# Redesigning a minibinder for ALG13

Our target was UDP-N-acetylglucosamine transferase subunit ALG13 from Chaetothyriales.

Target sequence: MRLDPNTPPVSAGGKRLFVTIGATAPFNSLIRAVLAHGFLQALTDHHFTELRIQHGDGGAHILQEADLSNIKERYGLTVTGFDFKKEGLNGELAALQSNDVEKEGAVVSHAGSGSVLDALRMNVPLVVVPNEDLLHNHQVELAEVLEKQKYVVHGKLGDLAAAIARVEQLRRAARQWPPVTSGEEKYQKGLKGVLDEEMGWVD

Starting binder: HELSLSEAFIEFILRLAVIYLRFGDPDDDEDYEIMLRGLEIVEAFDEGDEPVSEEEFIELMKDPEFQEFVKKLYKKAEEEEEEEQ

Predicted complex (target, then binder):
């Protein structure tokens, strides 16, 4: 099903980073972090030409304050944004895909499970940025588990420039090999044993 | 002192997500929604100090559709390991 005919295509020869804060809660610190000088320079260093941000209602002012014409002049980055899409984000994710690895985009996402699963389901390189202020921070645990298995980069707000470099390395690994499976084999066997014994599930 | 039931379920769901990403069918929308249900319960624990609903985890673990999803993943993982050998 086509999900979003309104997603502008990546310009010819372009490479897009898509940033999403999700649909349910503001994450203005992430929006500010991806518009900071160090991160914009990291995007330029890795040949990104477009930065597209789902910023929500509260984040639009941050883009207005960012002087997007100056960003274009200094970094060669075209910045666009939107608040929400009722149809979901698969159109945005699909726009990042490319048969040319040098033009394949990437995602920086809040750690909402729908956004994470959507990006991974579409095999798009992904940086996951959890909100580390949560008291029960299972978003951090999820990001760590997925990063250990080489599915994502666990991004931190103070160090997103490094996360971009790491996701570019992840992109090349994902193209060449299936994900590392040795730890997954151990978890699968142990998990099946627990399910059979504790829950009474039998095949 | 024992681990809470919620912590055990959370660990199980997070490990299941890894299995799903490796062996699941990305084109099966029903399996995607079931996996997402588990992860959304984990997210509810993170969104505040609200009491974790152990009832929601228990209901998921008893759901025949969820049980079948888990069994299908293990079966698919076993079949793909055999094909790789």
């Amino acid at each position: 099903m086509r999900l979003d005919p309104n997603t502008p295509p990546v310009s010819a020869g372009g490479k897009r980073l898509f940033v999403t804060i999700g649909a349910t809660a503001p994450f203005n610190s992430l929006i500010r972090a991806v518009l900071a000088h160090g991160f914009l320079q990291a995007l330029t260093d890795h040949h990104f030409t477009e930065l597209r941000i789902q910023h929500g209602d509260g984040g639009a002012h941050i883009l207005q304050e960012a002087d997007l014409s100056n960003i274009k002049e200094r970094y060669g980055l075209t910045v666009t944004g939107f608040d929400f899409k009722k149809e979901g984000l698969n159109g945005e994710l699909a726009a990042l895909q490319s048969n040319d690895v040098e033009k394949e985009g990437a995602v920086v996402s809040h750690a909402g499970s729908g956004s994470v699963l959507d990006a991974l389901r579409m095999n798009v390189p992904l940086v996951v940025v959890p909100n580390e202020d949560l008291l029960h921070n299972h978003q951090v645990e999820l990001a760590e588990v997925l990063e250990k298995q080489k599915y994502v980069v666990h991004g931190k707000l103070g160090d997103l420039a490094a996360a971009i470099a790491r996701v570019e390395q992840l992109r090349r690994a994902a193209r060449q090999w299936p994900p590392v499976t040795s730890g997954e084999e151990k978890y699968q066997k142990g998990l099946k044993g627990v399910l059979d014994e504790e829950m009474g599930w039998v095949d | 002192h024992e681990l809470s039931l919620s912590e055990a379920f959370i660990e199980f769901i997070l490990r299941l997500a890894v299995i799903y990403l490796r062996f699941g069918d990305p084109d099966d929308d029903e399996d995607y929604e079931i996996m997402l249900r588990g992860l959304e319960i984990v997210e509810a624990f993170d969104e505040g100090d609200e009491p974790v609903s152990e009832e929601e985890f228990i209901e998921l673990m008893k759901d025949p559709e969820f049980q079948e999803f888990v069994k299908k993943l293990y079966k698919k993982a076993e079949e793909e390991e055999e094909e790789e050998q």

Every structure and outcome here was predicted by computation, and none came from an experiment.

## L16E+D46T

We began with the binder's Leu16, which grazed the target's Leu191, and its Asp46, which lay along the target's Leu134 to Gln139 stretch, hydrogen bonding to His138 and Gln139. Introduced into the starting design, L16E+D46T produced a large loss in predicted binding. No reliable complex emerged. Threonine may have broken the hydrogen bonds, or glutamate may have put charge in an oily spot.

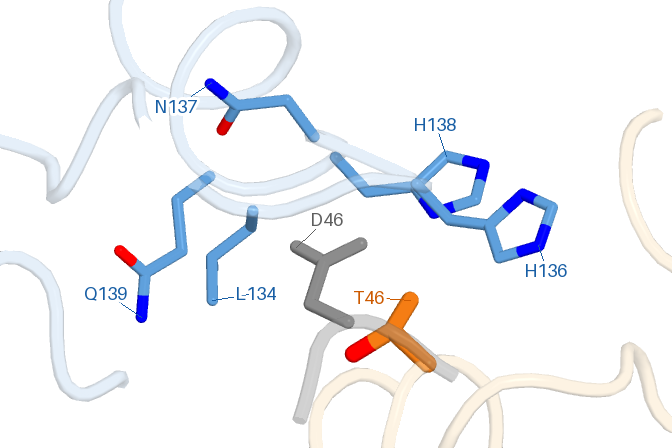
D46T, overlaid on the earlier pose, with the old side chain gray, the new one orange and target residues Leu134 to Gln139 blue. Dashes in these pictures mark polar contacts in a single prediction; a bond that most other predictions lack is treated as absent in the text.

## E43V+D46E+A77R

Besides Asp46, this variant changed the binder's Glu43, which hydrogen bonded to the target's Ser113, and Ala77, which had no lasting contact. The model suggested that E43V+D46E+A77R left affinity far lower than before. The binder's placement became uncertain. Valine has no hydrogen-bonding side chain, and glutamate may have overreached at 46.

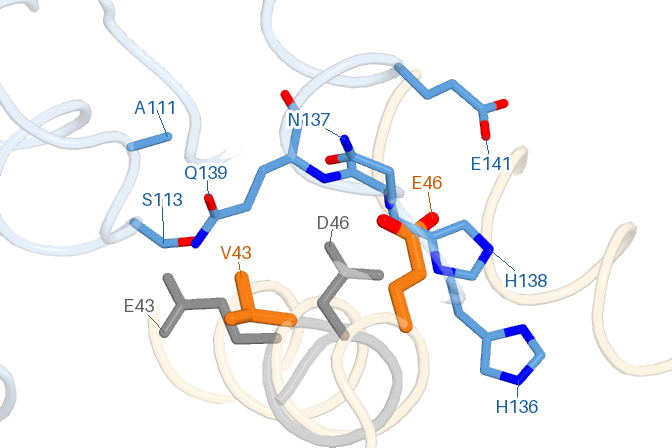
D46E and E43V, overlaid on the earlier pose, near target Ser113, His138 and Gln139.

## L21Y+R22K+F66V

The binder's Leu21 rested against the target's Leu120 and Tyr151, Arg22 made a backbone hydrogen bond to that tyrosine, and Phe66 had no regular partner. With L21Y+R22K+F66V in place, the binder was predicted to badly underperform the working design. Without a dependable complex, we could not separate the three effects.

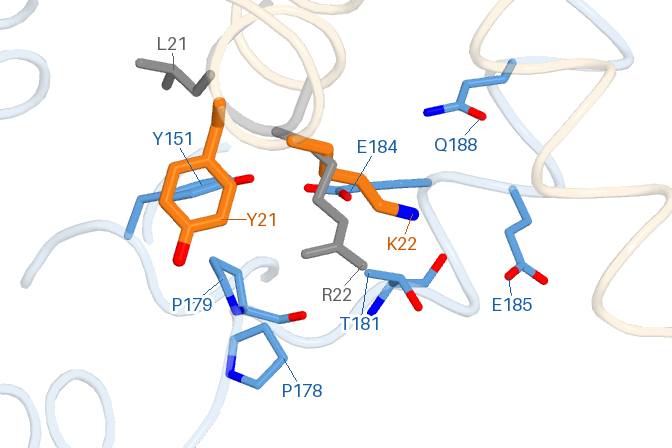
L21Y and R22K, overlaid on the earlier pose, near target Tyr151, Pro178 and Thr181.

## L21Y

Here the binder's Leu21, beside the target's Leu120 and Tyr151, was changed alone. L21Y shifted predicted binding very unfavorably. Again no trustworthy arrangement appeared, so tyrosine could by itself account for the previous result. Its ring and hydroxyl were probably too bulky or polar for this site.

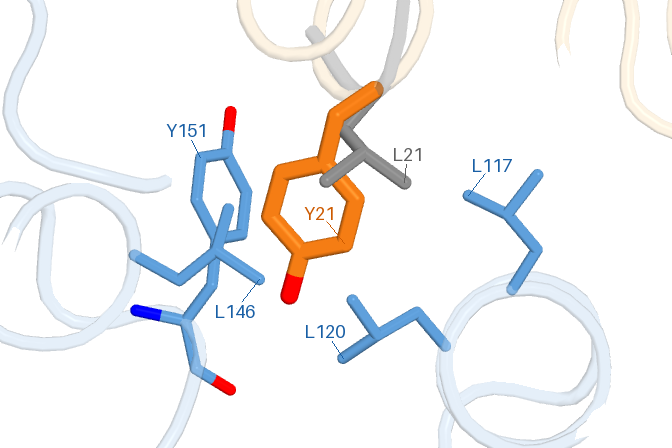
L21Y, overlaid on the earlier pose, among target Leu117, Leu120, Leu146 and Tyr151.

## V18P+A77K

The binder's Val18, in helix 1, touched the target's Gln149, while Ala77 had no partner. V18P+A77K produced a gain in predicted binding and became the working design. The binder shifted, its Pro18 meeting the target's Val145 and Leu146, its Leu39 reaching Leu142, and its Asp46 making a backbone hydrogen bond with Leu135. Proline often disrupts helices, but here it may have improved the nonpolar fit. Lys77 made no steady contact, though an indirect contribution remained possible.

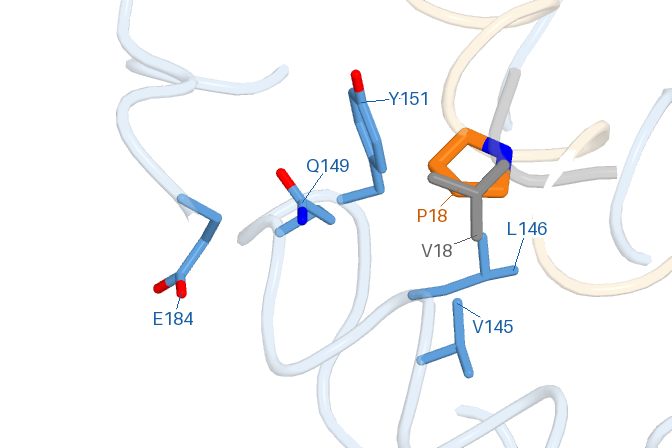
V18P beside target Val145, Leu146, Gln149 and Tyr151.

## F12Y+P18S+D46F

The binder's Phe12 lay against the target's Leu191 and Leu195, Pro18 against Val145 and Leu146, and Asp46 along the His136 loop. The model suggested that F12Y+P18S+D46F left affinity much lower. It could not place the binder convincingly. Two nonpolar contacts had acquired hydroxyls and a polar one had become aromatic, any of which could have been a mismatch.

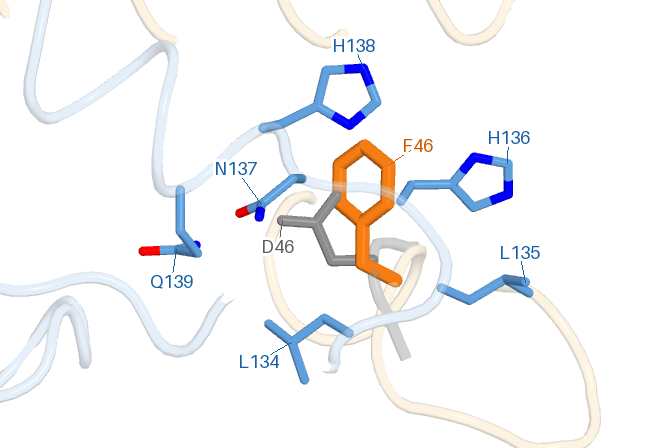
D46F, overlaid on the earlier pose, beside target Leu134 to Gln139.

## L36K

In helix 2, the binder's Leu36 covered the target's Ser113 and Leu117. With L36K in place, the binder underperformed the working design in the predictions. It moved, and its lysine touched the target's Gly114 and formed a salt bridge with Asp118. That charge pair apparently did not repay the lost leucine contacts.

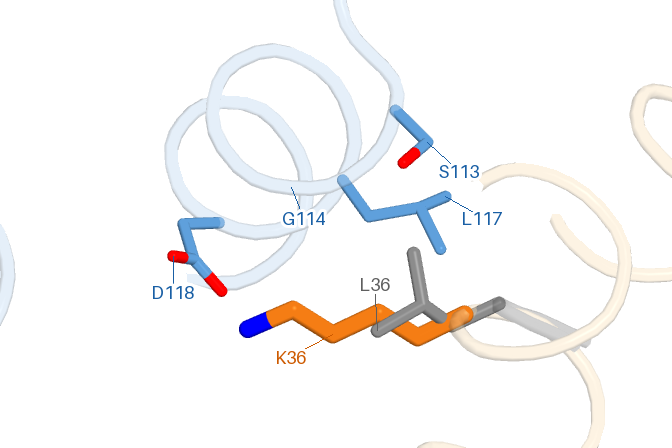
L36K with target Ser113, Gly114, Leu117 and Asp118.

## L14I+M35E+E81D

The binder's Leu14 contacted the target's Glu141 and Leu142, Met35 brushed Leu117, and Glu81 had no steady partner. L14I+M35E+E81D shifted predicted binding sharply for the worse. No credible complex formed. A charge beside the target's Leu117 was one possible cause, but this variant could not establish that.

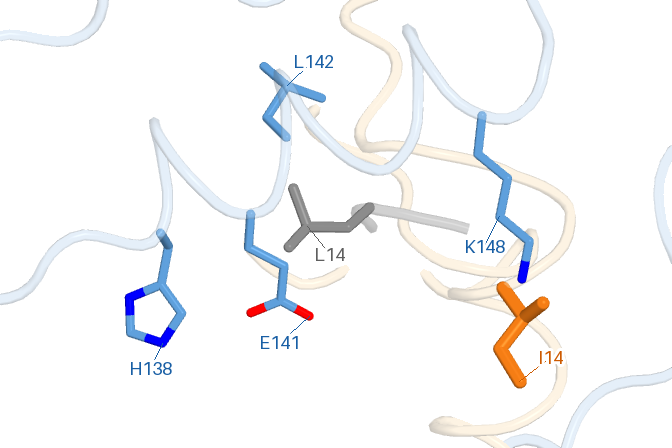
L14I, overlaid on the earlier pose, near target His138, Glu141 and Leu142.

## I10L+A17V

The binder's Ile10 touched the target's His138, and Ala17 just reached Leu142 and Leu146. I10L+A17V produced a loss in predicted binding. Leu10 kept its partner and Val17 pressed more fully against both leucines, but the binder's Leu39 lost the target's Leu142, and Asp46 lost its bond with Leu135. Added bulk may have displaced these neighboring contacts.

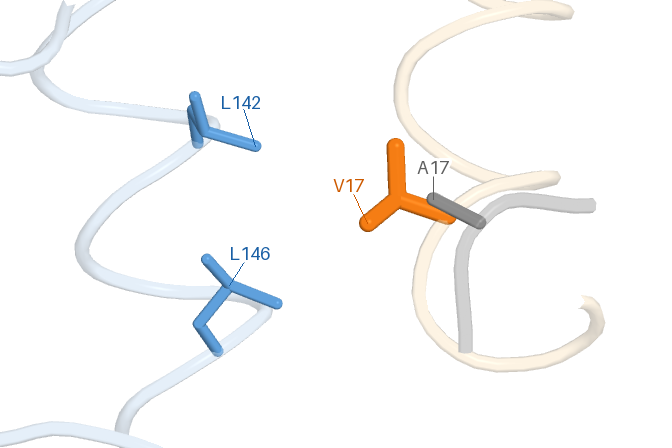
A17V against target Leu142 and Leu146.

## F23I+V70R

Neither the binder's Phe23 nor its Val70 consistently touched the target. The model suggested that F23I+V70R left affinity far lower. The complex became uncertain, which direct contacts did not explain. Perhaps the binder's own fold suffered.

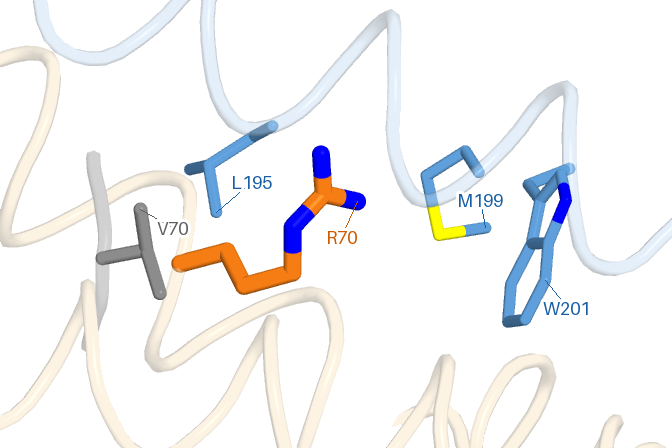
V70R near target Leu195, Met199 and Trp201.

## E7A+E43D+F45M

The binder's Glu7 had no steady partner, Glu43 hydrogen bonded to the target's Ser113, and Phe45 leaned on His136 and His138. With E7A+E43D+F45M in place, the binder was predicted to underperform the working design. Its position shifted. Ala7 stayed unengaged and Asp43 kept the hydrogen bonds, but Met45 only skimmed the target's His136, making the lost aromatic ring a plausible cause.

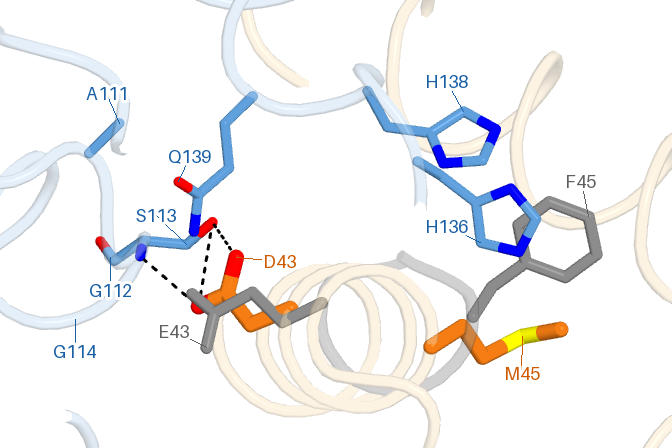
E43D and F45M near target Ser113, His136 and His138.

## A8L+L39I+E40F

The binder's Leu39 nestled among the target's Ser113, Leu117 and Leu142, while Ala8 lightly touched Leu191 and Glu40 lightly touched Ser113. A8L+L39I+E40F shifted predicted binding very unfavorably. The model found no convincing fit. Larger side chains at 8 and 40, or different branching at 39, may have crowded the interface.

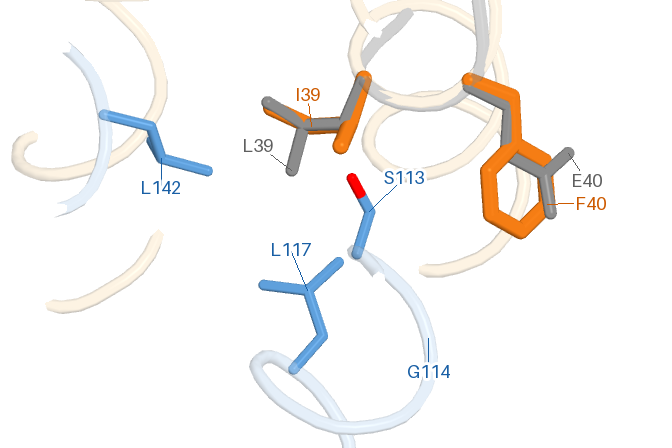
L39I and E40F, overlaid on the earlier pose, near target Ser113, Leu117 and Leu142.

## E11K+M61F+K72R

The binder's Met61 grazed the target's Met199, while Glu11 and Lys72 had no stable partners. E11K+M61F+K72R produced a gain in predicted binding, and all three were carried forward. Lys11 formed a salt bridge with the target's Glu141 and touched Leu191, Phe61 settled against Leu195 and Trp201, and Arg72 stayed unengaged. Complementary charge and a larger nonpolar surface could both have helped, outweighing a few contacts lost from helix 2.

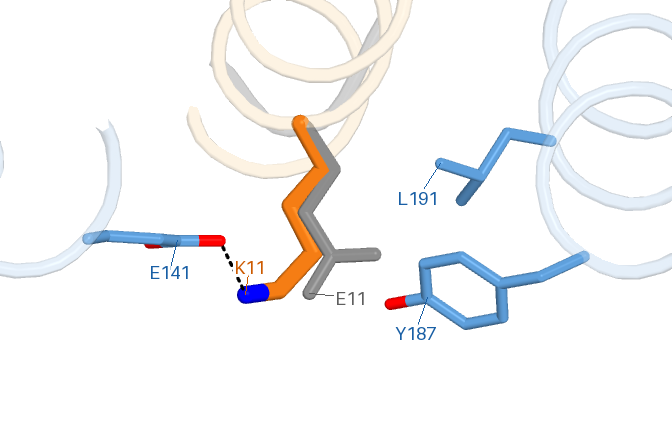
E11K with target Glu141, Tyr187 and Leu191.

## V42A

The binder's Val42, in helix 2, sat against the target's His138. The model suggested that V42A left affinity much lower. Alanine no longer held that contact, and extra hydrogen bonds from the binder's Asp46 did not compensate. Valine's two methyl groups probably supported the histidine, the surrounding binder structure, or both.

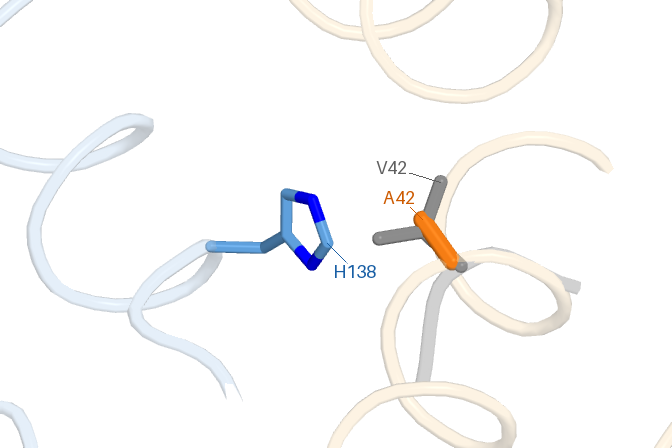
V42A beside target His138.

## L14I

The binder's Leu14 now touched the target's His138, Glu141 and Leu142. With L14I in place, the binder was predicted to outperform the working design, and it took over that role. Isoleucine kept all three partners and added the target's Val145, while the binder's Leu39 and Asp46 gained hydrogen bonds. Its branching apparently suited this surface. The loss with L14I+M35E+E81D therefore likely came from the companion changes, although the background had also changed.

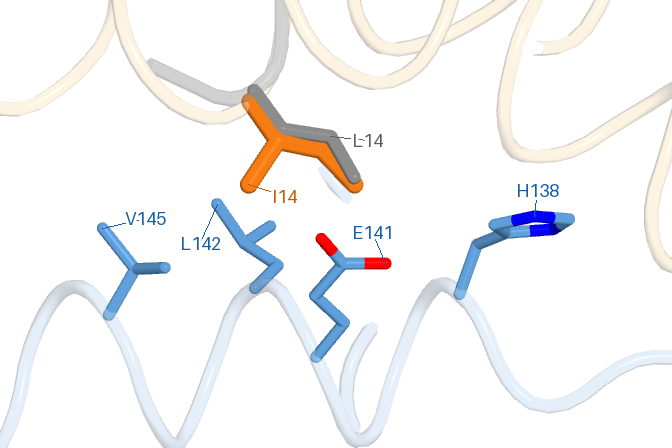
L14I among target His138, Glu141, Leu142 and Val145.

## L36K

In this working design, the binder's Leu36 still covered the target's Ser113 and Leu117. L36K shifted predicted binding strongly in the unfavorable direction. Lysine again paired with the target's Asp118 as the binder moved, and the binder's Glu50 lost its hydrogen bond to His136. In both backgrounds, nonpolar contact seemed worth more here than a salt bridge.

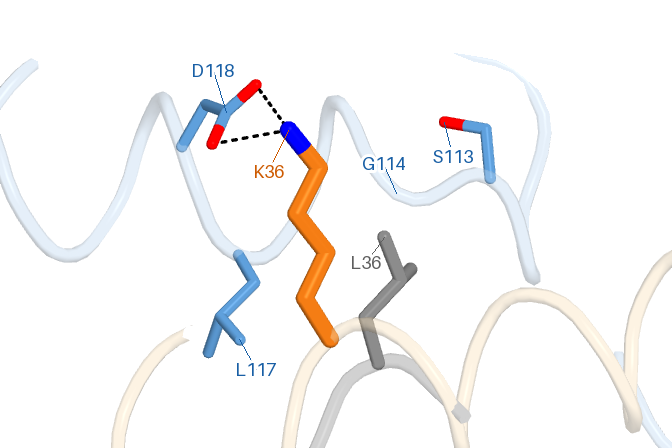
L36K near target Ser113, Gly114, Leu117 and Asp118.

## R15A+L39N

The binder's Arg15 formed a salt bridge with the target's Glu141, and Leu39 contacted Ser113, Leu117 and Leu142. R15A+L39N produced a large loss in predicted binding. No reliable complex remained. Removing the charge pair or putting an amide between target leucines could each have been responsible.

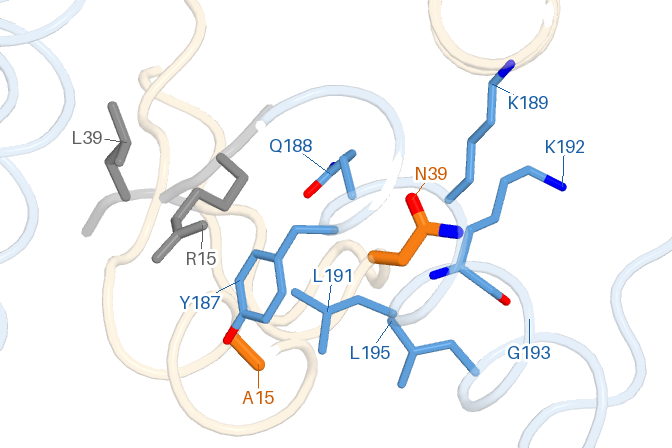
L39N and R15A, overlaid on the earlier pose, with target Tyr187, Leu191 and Leu195.

## The resulting design

The best design carried E11K+L14I+V18P+M61F+K72R+A77K. It was predicted to bind far better than the starting binder, with a confidently modelled interface.

Final binder: HELSLSEAFIKFIIRLAPIYLRFGDPDDDEDYEIMLRGLEIVEAFDEGDEPVSEEEFIELFKDPEFQEFVKRLYKKKEEEEEEEQ

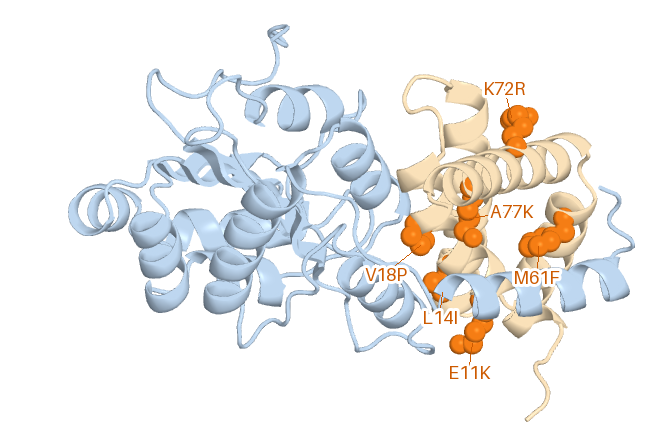
The final complex, with the target pale blue, the binder pale orange and side chains differing from the start as orange spheres.

## What this target wants

The predictions favored closely fitted nonpolar side chains in binder helices 1 and 2. Ile14 and Pro18 met the target helix bearing Leu142, Val145 and Leu146, Leu21 met Leu120 and Tyr151, and Leu36 and Leu39 covered Leu117. Farther along, the binder's Phe9, Phe12 and Phe61 engaged the target's patch of Leu195, Met199 and Trp201.

Polar contacts completed the modelled interface. The binder's Lys11 and Arg15 offered positive charge to the target's Glu141, Asp29 paired with Arg121, Tyr32 hydrogen bonded to Asp118, and Glu43 to Ser113. Around the target's His138, the predictions favored keeping the binder's Val42, aromatic Phe45 and short, acidic Asp46.

The clearest things to avoid, each tested alone, were tyrosine at binder position 21, lysine at 36 and alanine at 42. Replacing Asp46 or Leu39 also accompanied large predicted losses every time, though always alongside other changes. Overall, the predictions favored adding complementary charge and shape while preserving the nonpolar contacts already in place.